Scientist: How does a nanobody grip a helical surface where acidic side chains lie beside exposed hydrophobic ones? The target is a sigma factor from Eubacteriales.

Target sequence: MGYSQSALVEGIKNKDVLAYEYMINKYTKTIYCLAYNILCQSLNREDIEECVSDVFLDAWVKINDFDQEKGNFRTWLLILTKCKALIYKRKKVLQMLLLSKD

Starting nanobody: QVQLVESGGGLVQAGGSLRLSCAASGATSSIRIMTWFRQAPGKEREFVAAVGRFGSLTTYLPSVKGRFTISRDNAKNTVYLQMSSLKPEDTAVYYCGGFAFSAPGFTKAKTYWGQGTQVTVSS

In silico complex, binder last:
Amino acid sequence: MGYSQSALVEGIKNKDVLAYEYMINKYTKTIYCLAYNILCQSLNREDIEECVSDVFLDAWVKINDFDQEKGNFRTWLLILTKCKALIYKRKKVLQMLLLSKD
Amino acid sequence: QVQLVESGGGLVQAGGSLRLSCAASGATSSIRIMTWFRQAPGKEREFVAAVGRFGSLTTYLPSVKGRFTISRDNAKNTVYLQMSSLKPEDTAVYYCGGFAFSAPGFTKAKTYWGQGTQVTVSS
């Protein structure tokens, strides 16, 4: 079986390692697909995986901002993913500009 | 396999500082998030800090924020916890942890732990 949304959210708030592992295992494919769609023409696979990792750490940072009454956890994670992927895309553009100046 | 080995613990007076180190060895490329947890006698293990692979995103237990800094040196495969303004309530065994995972189609997430290093803060 697994976590209900409320139990998962409470576990993430409490920094419960088992809840965190569950979130990663349940959502990595979904988050990776969105990050890939945003980043695939800009970044290699390893960088996209790092973006996904940052989403999960960001979830720990921001979990107290999540309001279960206004949305579901999957959608909230996808919002974090979109925001993080756009940051990664912007950093790549800056990095490429700096390398071209040589 | 991944091994995590903590060092740098010891006895220090209140108000003092210590730097803990956690050296990672083995198949370390999949370790995305490094953490510190601690466990005082008779208490449950408590989160202290976490850092992402390239160092810019961090989070802290509120009671240590501003006193502790987590950082990561990927060239040495080492994570650090710089502890300042130490208090007797910081006394605990400190454990380094690593969350390893990869993109869909690879292995499930796995958590690795070190054996711990003792920090004792005398008043």

Colleague: All structures and outcomes here are computed, with no binding measured. Numbering is sequential along each chain, and residues are the binder's unless labelled as the target's. Initially, R32 and R53 pair with target glutamates, while F99 and F101 cover hydrophobic patches.

Scientist: What happens with R53I in CDR2, plus F99D and F101S in CDR3?

Colleague: Predicted binding is far weaker. The swaps remove a salt-bridge partner for target E46 and two rings covering target V17, Y20, I24, F56 and W60. The variant cannot be placed reliably, so its contacts are unknown.

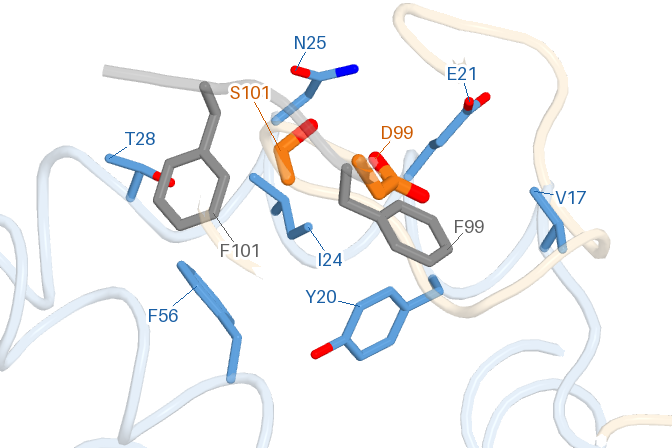
F101S and F99D overlaid on the earlier pose near target Y20, I24 and F56, with old side chains gray, new ones orange and target residues blue. Here and below, any dashes link polar atoms that lie close in one sampled model; the text counts only contacts that most of the models share.

Scientist: And I33Y in CDR1, with L57A and F106G?

Colleague: The calculation strongly disfavors them. Y33 adds a hydrogen bond to target Y20, but A57 gives up leucine's packing against target L57 and D58, and T35 and A50 leave target W60. Lost packing may outweigh the new bond.

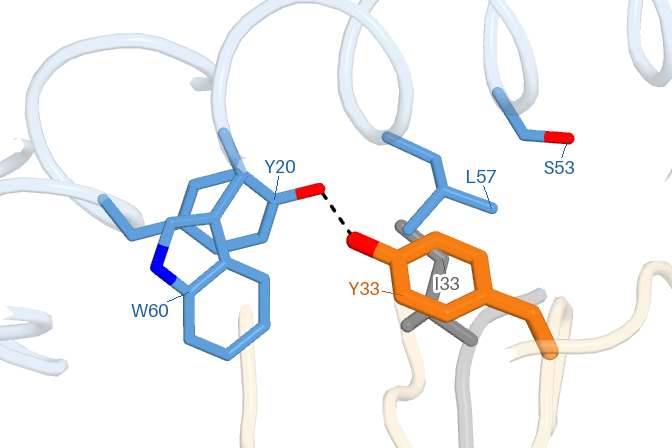
I33Y beside target Y20, L57 and W60.

Scientist: What about A50G, L57R and F101Y?

Colleague: Computed binding goes down. R57 pairs with target D58 but approaches the positive target K84. Y101 hydrogen-bonds to target S53, while positions 35, 50 and 99 lose target W60. Repulsion and lost packing could both contribute.

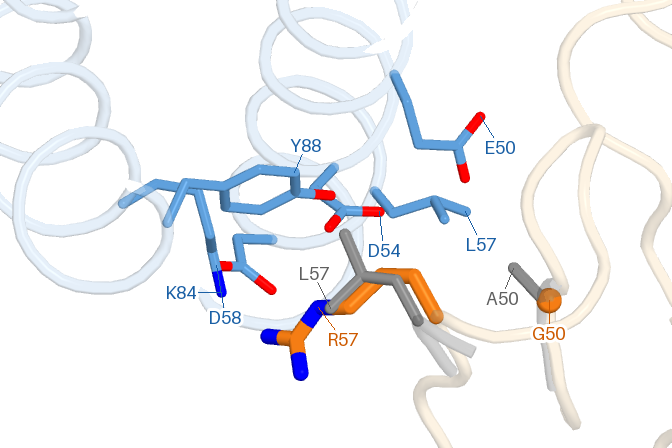
L57R and A50G near target D58 and K84, with the old binder overlaid on the new pose.

Scientist: V51W, L57W and S102E?

Colleague: Predicted binding is essentially unchanged. The pose shifts, with W57 hydrogen-bonding to target E50 and Y88 while R32 loses its salt bridge to target E50, perhaps an even trade.

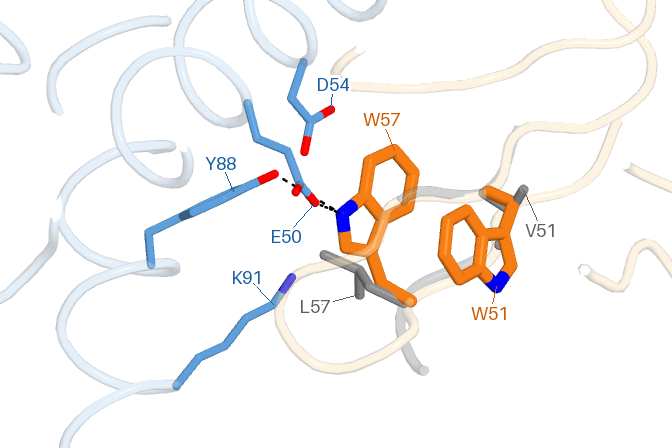
L57W and V51W near target E50 and Y88, with the old binder overlaid on the new pose.

Scientist: How do G52Q, L57M and F99V fare?

Colleague: They come out behind in the prediction. Q52 gains hydrogen bonds to target E50 and S53, but V99 misses target V17, E21 and W60. Valine seems too small to replace the ring.

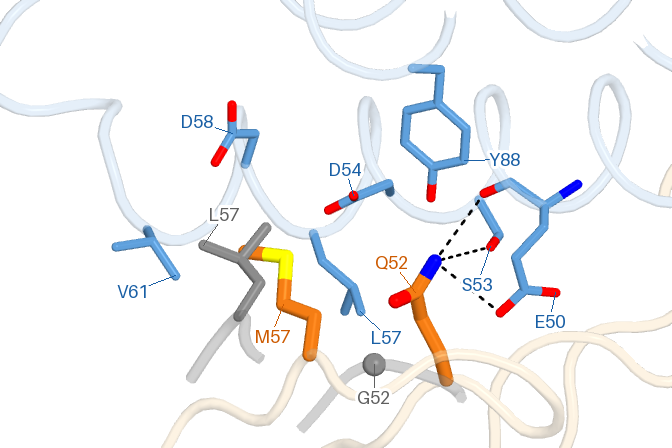
L57M and G52Q near target E50, S53 and D58.

Scientist: Then R53K, F99W and S102W?

Colleague: Predicted binding is reduced. W102 gains packing around target Y32, but K53 loses the salt bridge to target E46, and W99 loses target V17 and E21. A larger ring need not reach more neighbors.

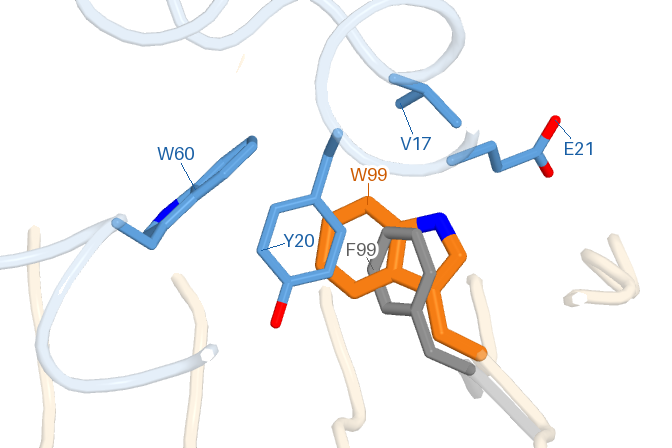
F99W among target V17, Y20, E21 and W60.

Scientist: What do L57F, P104A and K108P do?

Colleague: Computed binding stays about level. F57 trades target L57 and D58 for target K84. A104 adds a backbone hydrogen bond to target E49, plausibly using the amide hydrogen that proline lacks.

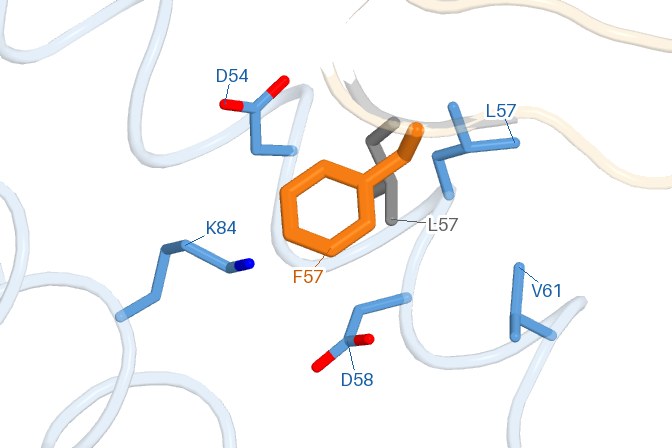
L57F near target D54, D58 and K84.

Scientist: And F106Y, A109Y and K110N, all in CDR3?

Colleague: That step falls far behind in the prediction. Both tyrosines gain hydrogen bonds, but position 109 loses its backbone bond to target N25, and R32 its salt bridge to target E50. The added bulk may unsettle existing contacts.

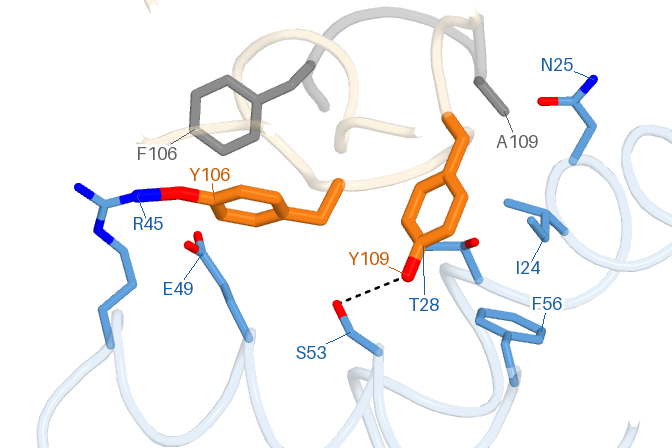
A109Y and F106Y near target N25, R45, E49 and S53.

Scientist: What about R32A, L57R and A109V?

Colleague: Computed binding goes down sharply. A32 forfeits salt bridges to target E46, E49 and E50, and V109 loses the bond to target N25. R57 pairs with target D54 and D58, but sits near target K84 and apparently cannot compensate.

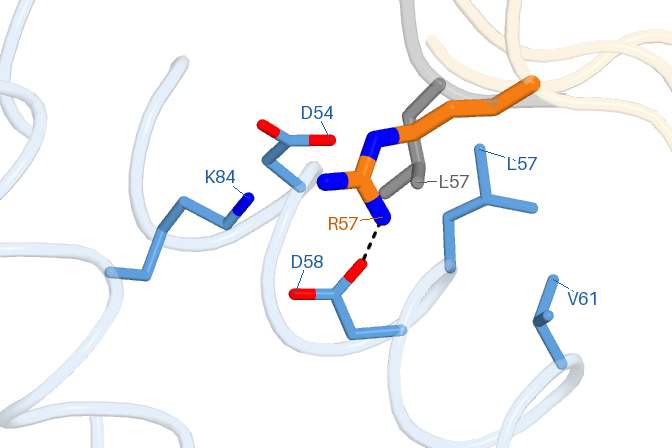
L57R among target D54, D58 and K84.

Scientist: I33M, R53Y and T111M?

Colleague: Predicted binding is about the same, so the start remains the running best. The pose shifts, Y53 loses the salt bridge to target E46, and M111 loses hydrogen bonds to target E21. The contacts don't explain this tolerance.

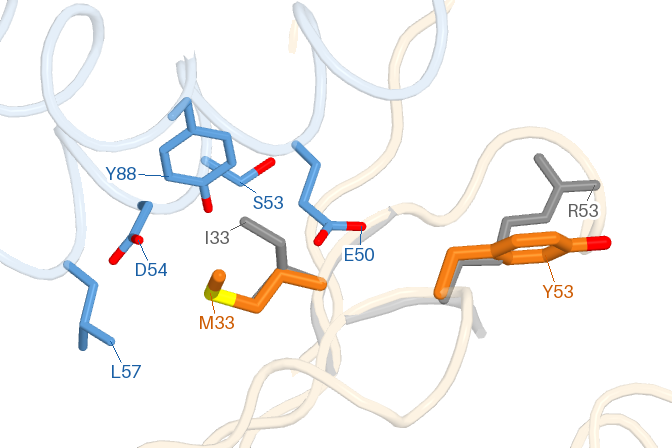
I33M and R53Y near target E50 and D54, with the old binder overlaid on the new pose.

Scientist: How about R32K, P104L and K108R?

Colleague: Predicted binding is improved, and all three enter the running best. K32 keeps salt bridges to target E49 and E50, while R108 only grazes target N25. L104 adds packing against target R45 and E49 and a backbone bond to the latter. That may help, though A104 did likewise in a step without gain.

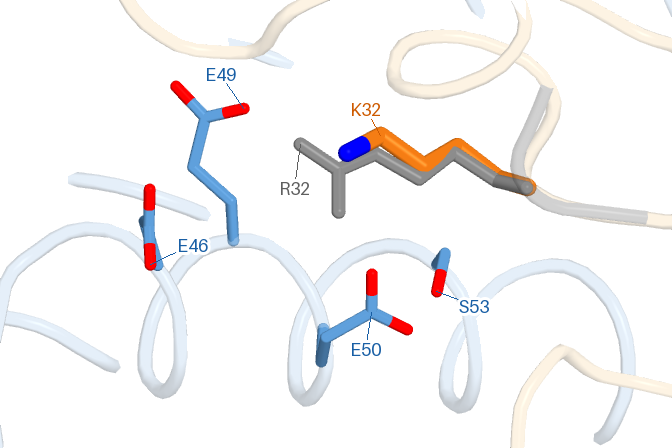
R32K beside target E46, E49 and E50.

Scientist: From there, F54S, F101W and L104S?

Colleague: The calculation favors them, so they carry forward. W101 keeps the old ring's contacts and adds packing and a hydrogen bond with target T28. S104 adds a side-chain bond to target E49. These gains may outweigh the contacts that positions 32, 53 and 54 give up with target E50.

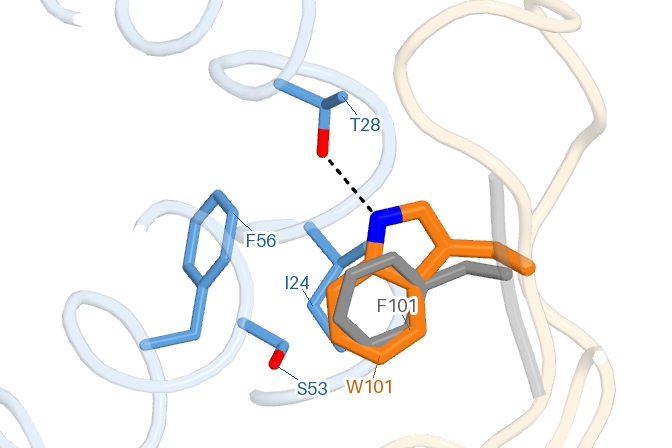
F101W among target I24, T28, S53 and F56.

Scientist: What follows from K32H, S102Q and A103P?

Colleague: Computed binding holds roughly steady, and the running best stays. Target E49 loses a salt bridge from position 32 and hydrogen bonds from 102 and 103. P103 now rests against it, and S54 bonds to target D54, possibly compensating.

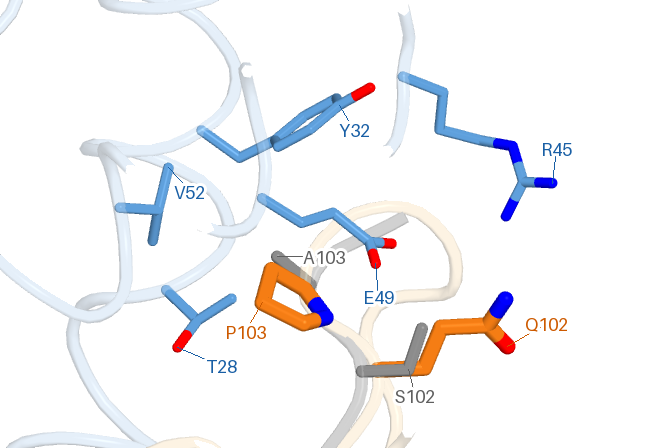
A103P and S102Q near target Y32, E49 and V52.

Scientist: And A103P with G52S and L57V?

Colleague: Predicted binding is stronger, making this the running best. S52 hydrogen-bonds to target D54, which glycine only brushes, and V57 keeps leucine's contacts. P103 lies against target Y32, E49 and V52. Since proline also appears in the previous step, the CDR2 swaps may matter, though neither is isolated.

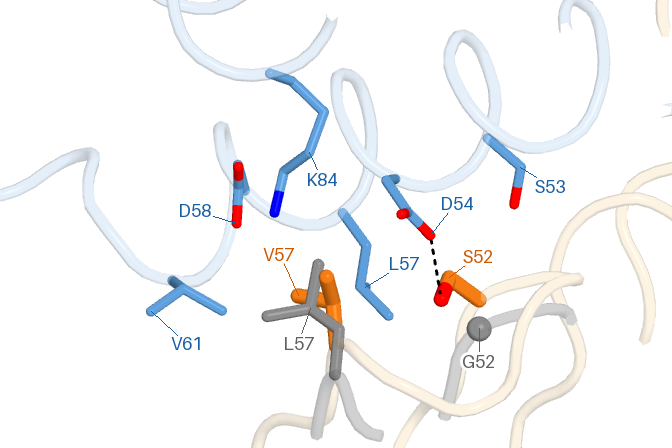
L57V and G52S beside target D54, L57 and D58.

Scientist: S52H, S54R and P103F?

Colleague: Predicted binding is greatly reduced. H52 and R54 engage target E50, and F103 reaches target T28, but K32 loses its salt bridge to target E49 and backbone bond to target S53. The larger side chains may disturb the fit.

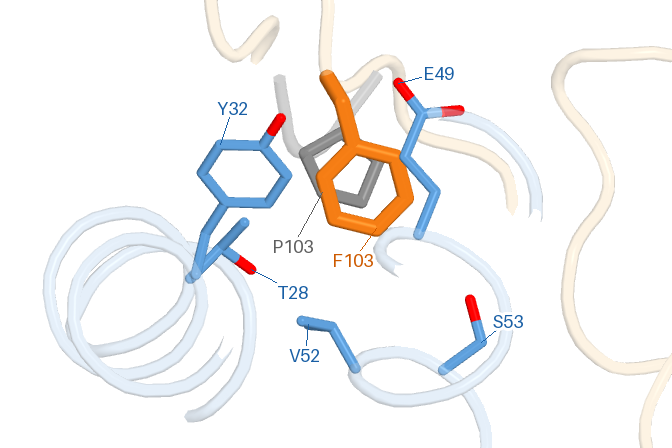
P103F near target T28, Y32, E49 and V52.

Scientist: What about I33L, V57P and G105T?

Colleague: They are disfavored by the calculation. L33 exchanges target F56 for target L57, P57 loses target D58, and T105 hardly meets the target. S52 also stops packing against target D54, suggesting a looser CDR2.

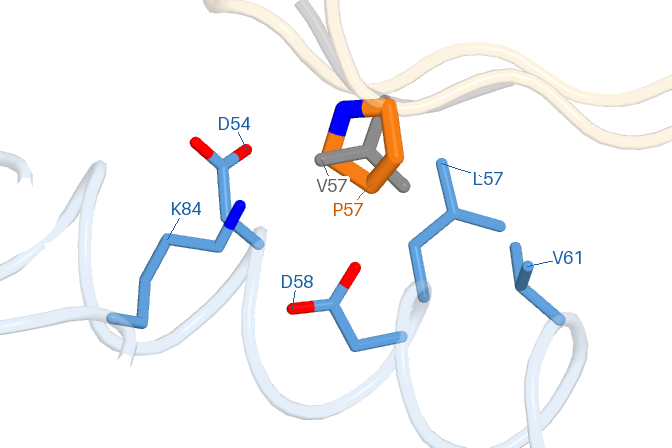
V57P beside target D54, L57 and D58.

Scientist: And F99L, S102D and T111F?

Colleague: Computed binding goes down. L99 loses target V17, E21 and W60, and D102 finds no steady partner. F111 adds packing but gives up threonine's side-chain bond to target E21. The losses probably dominate.

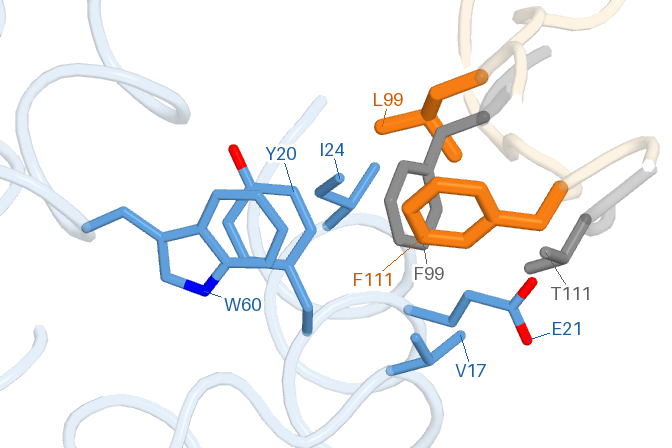
F99L and T111F near target V17, E21 and W60.

Scientist: Which design is best overall?

Colleague: The one carrying R32K, G52S, F54S, L57V, F101W, A103P, P104S and K108R. Its modelled interface is confident, and its predicted binding is far stronger than the start's.

Final sequence: QVQLVESGGGLVQAGGSLRLSCAASGATSSIKIMTWFRQAPGKEREFVAAVSRSGSVTTYLPSVKGRFTISRDNAKNTVYLQMSSLKPEDTAVYYCGGFAWSPSGFTRAKTYWGQGTQVTVSS

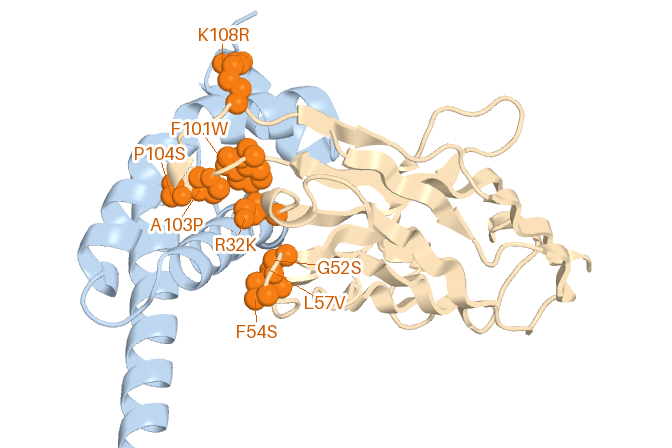
The final complex, with the target pale blue, the binder pale orange and side chains that differ from the start as orange spheres.

Scientist: So what does this target want from a binder?

Colleague: The swaps come in groups, so individual preferences are inferred. The predictions favor aromatic cover of the hydrophobic face: F99 across target V17, Y20 and W60, and W101 against target I24, T28 and F56, supported by T35, F37, F47, A50 and W113. On the acidic side they favor K32 and R53 for salt bridges, with serines at 52, 54 and 56 bonding to target D54 and S104 to target E49. Compact V57 and P103 supply packing, while A109 and T111 bond to target N25 and E21.

The predictions disfavor steps that replace F99, enlarge A109, cut position 32 to alanine, or put arginine at 57 near target K84. Added bulk is suspect wherever its new contacts come at the cost of existing ones.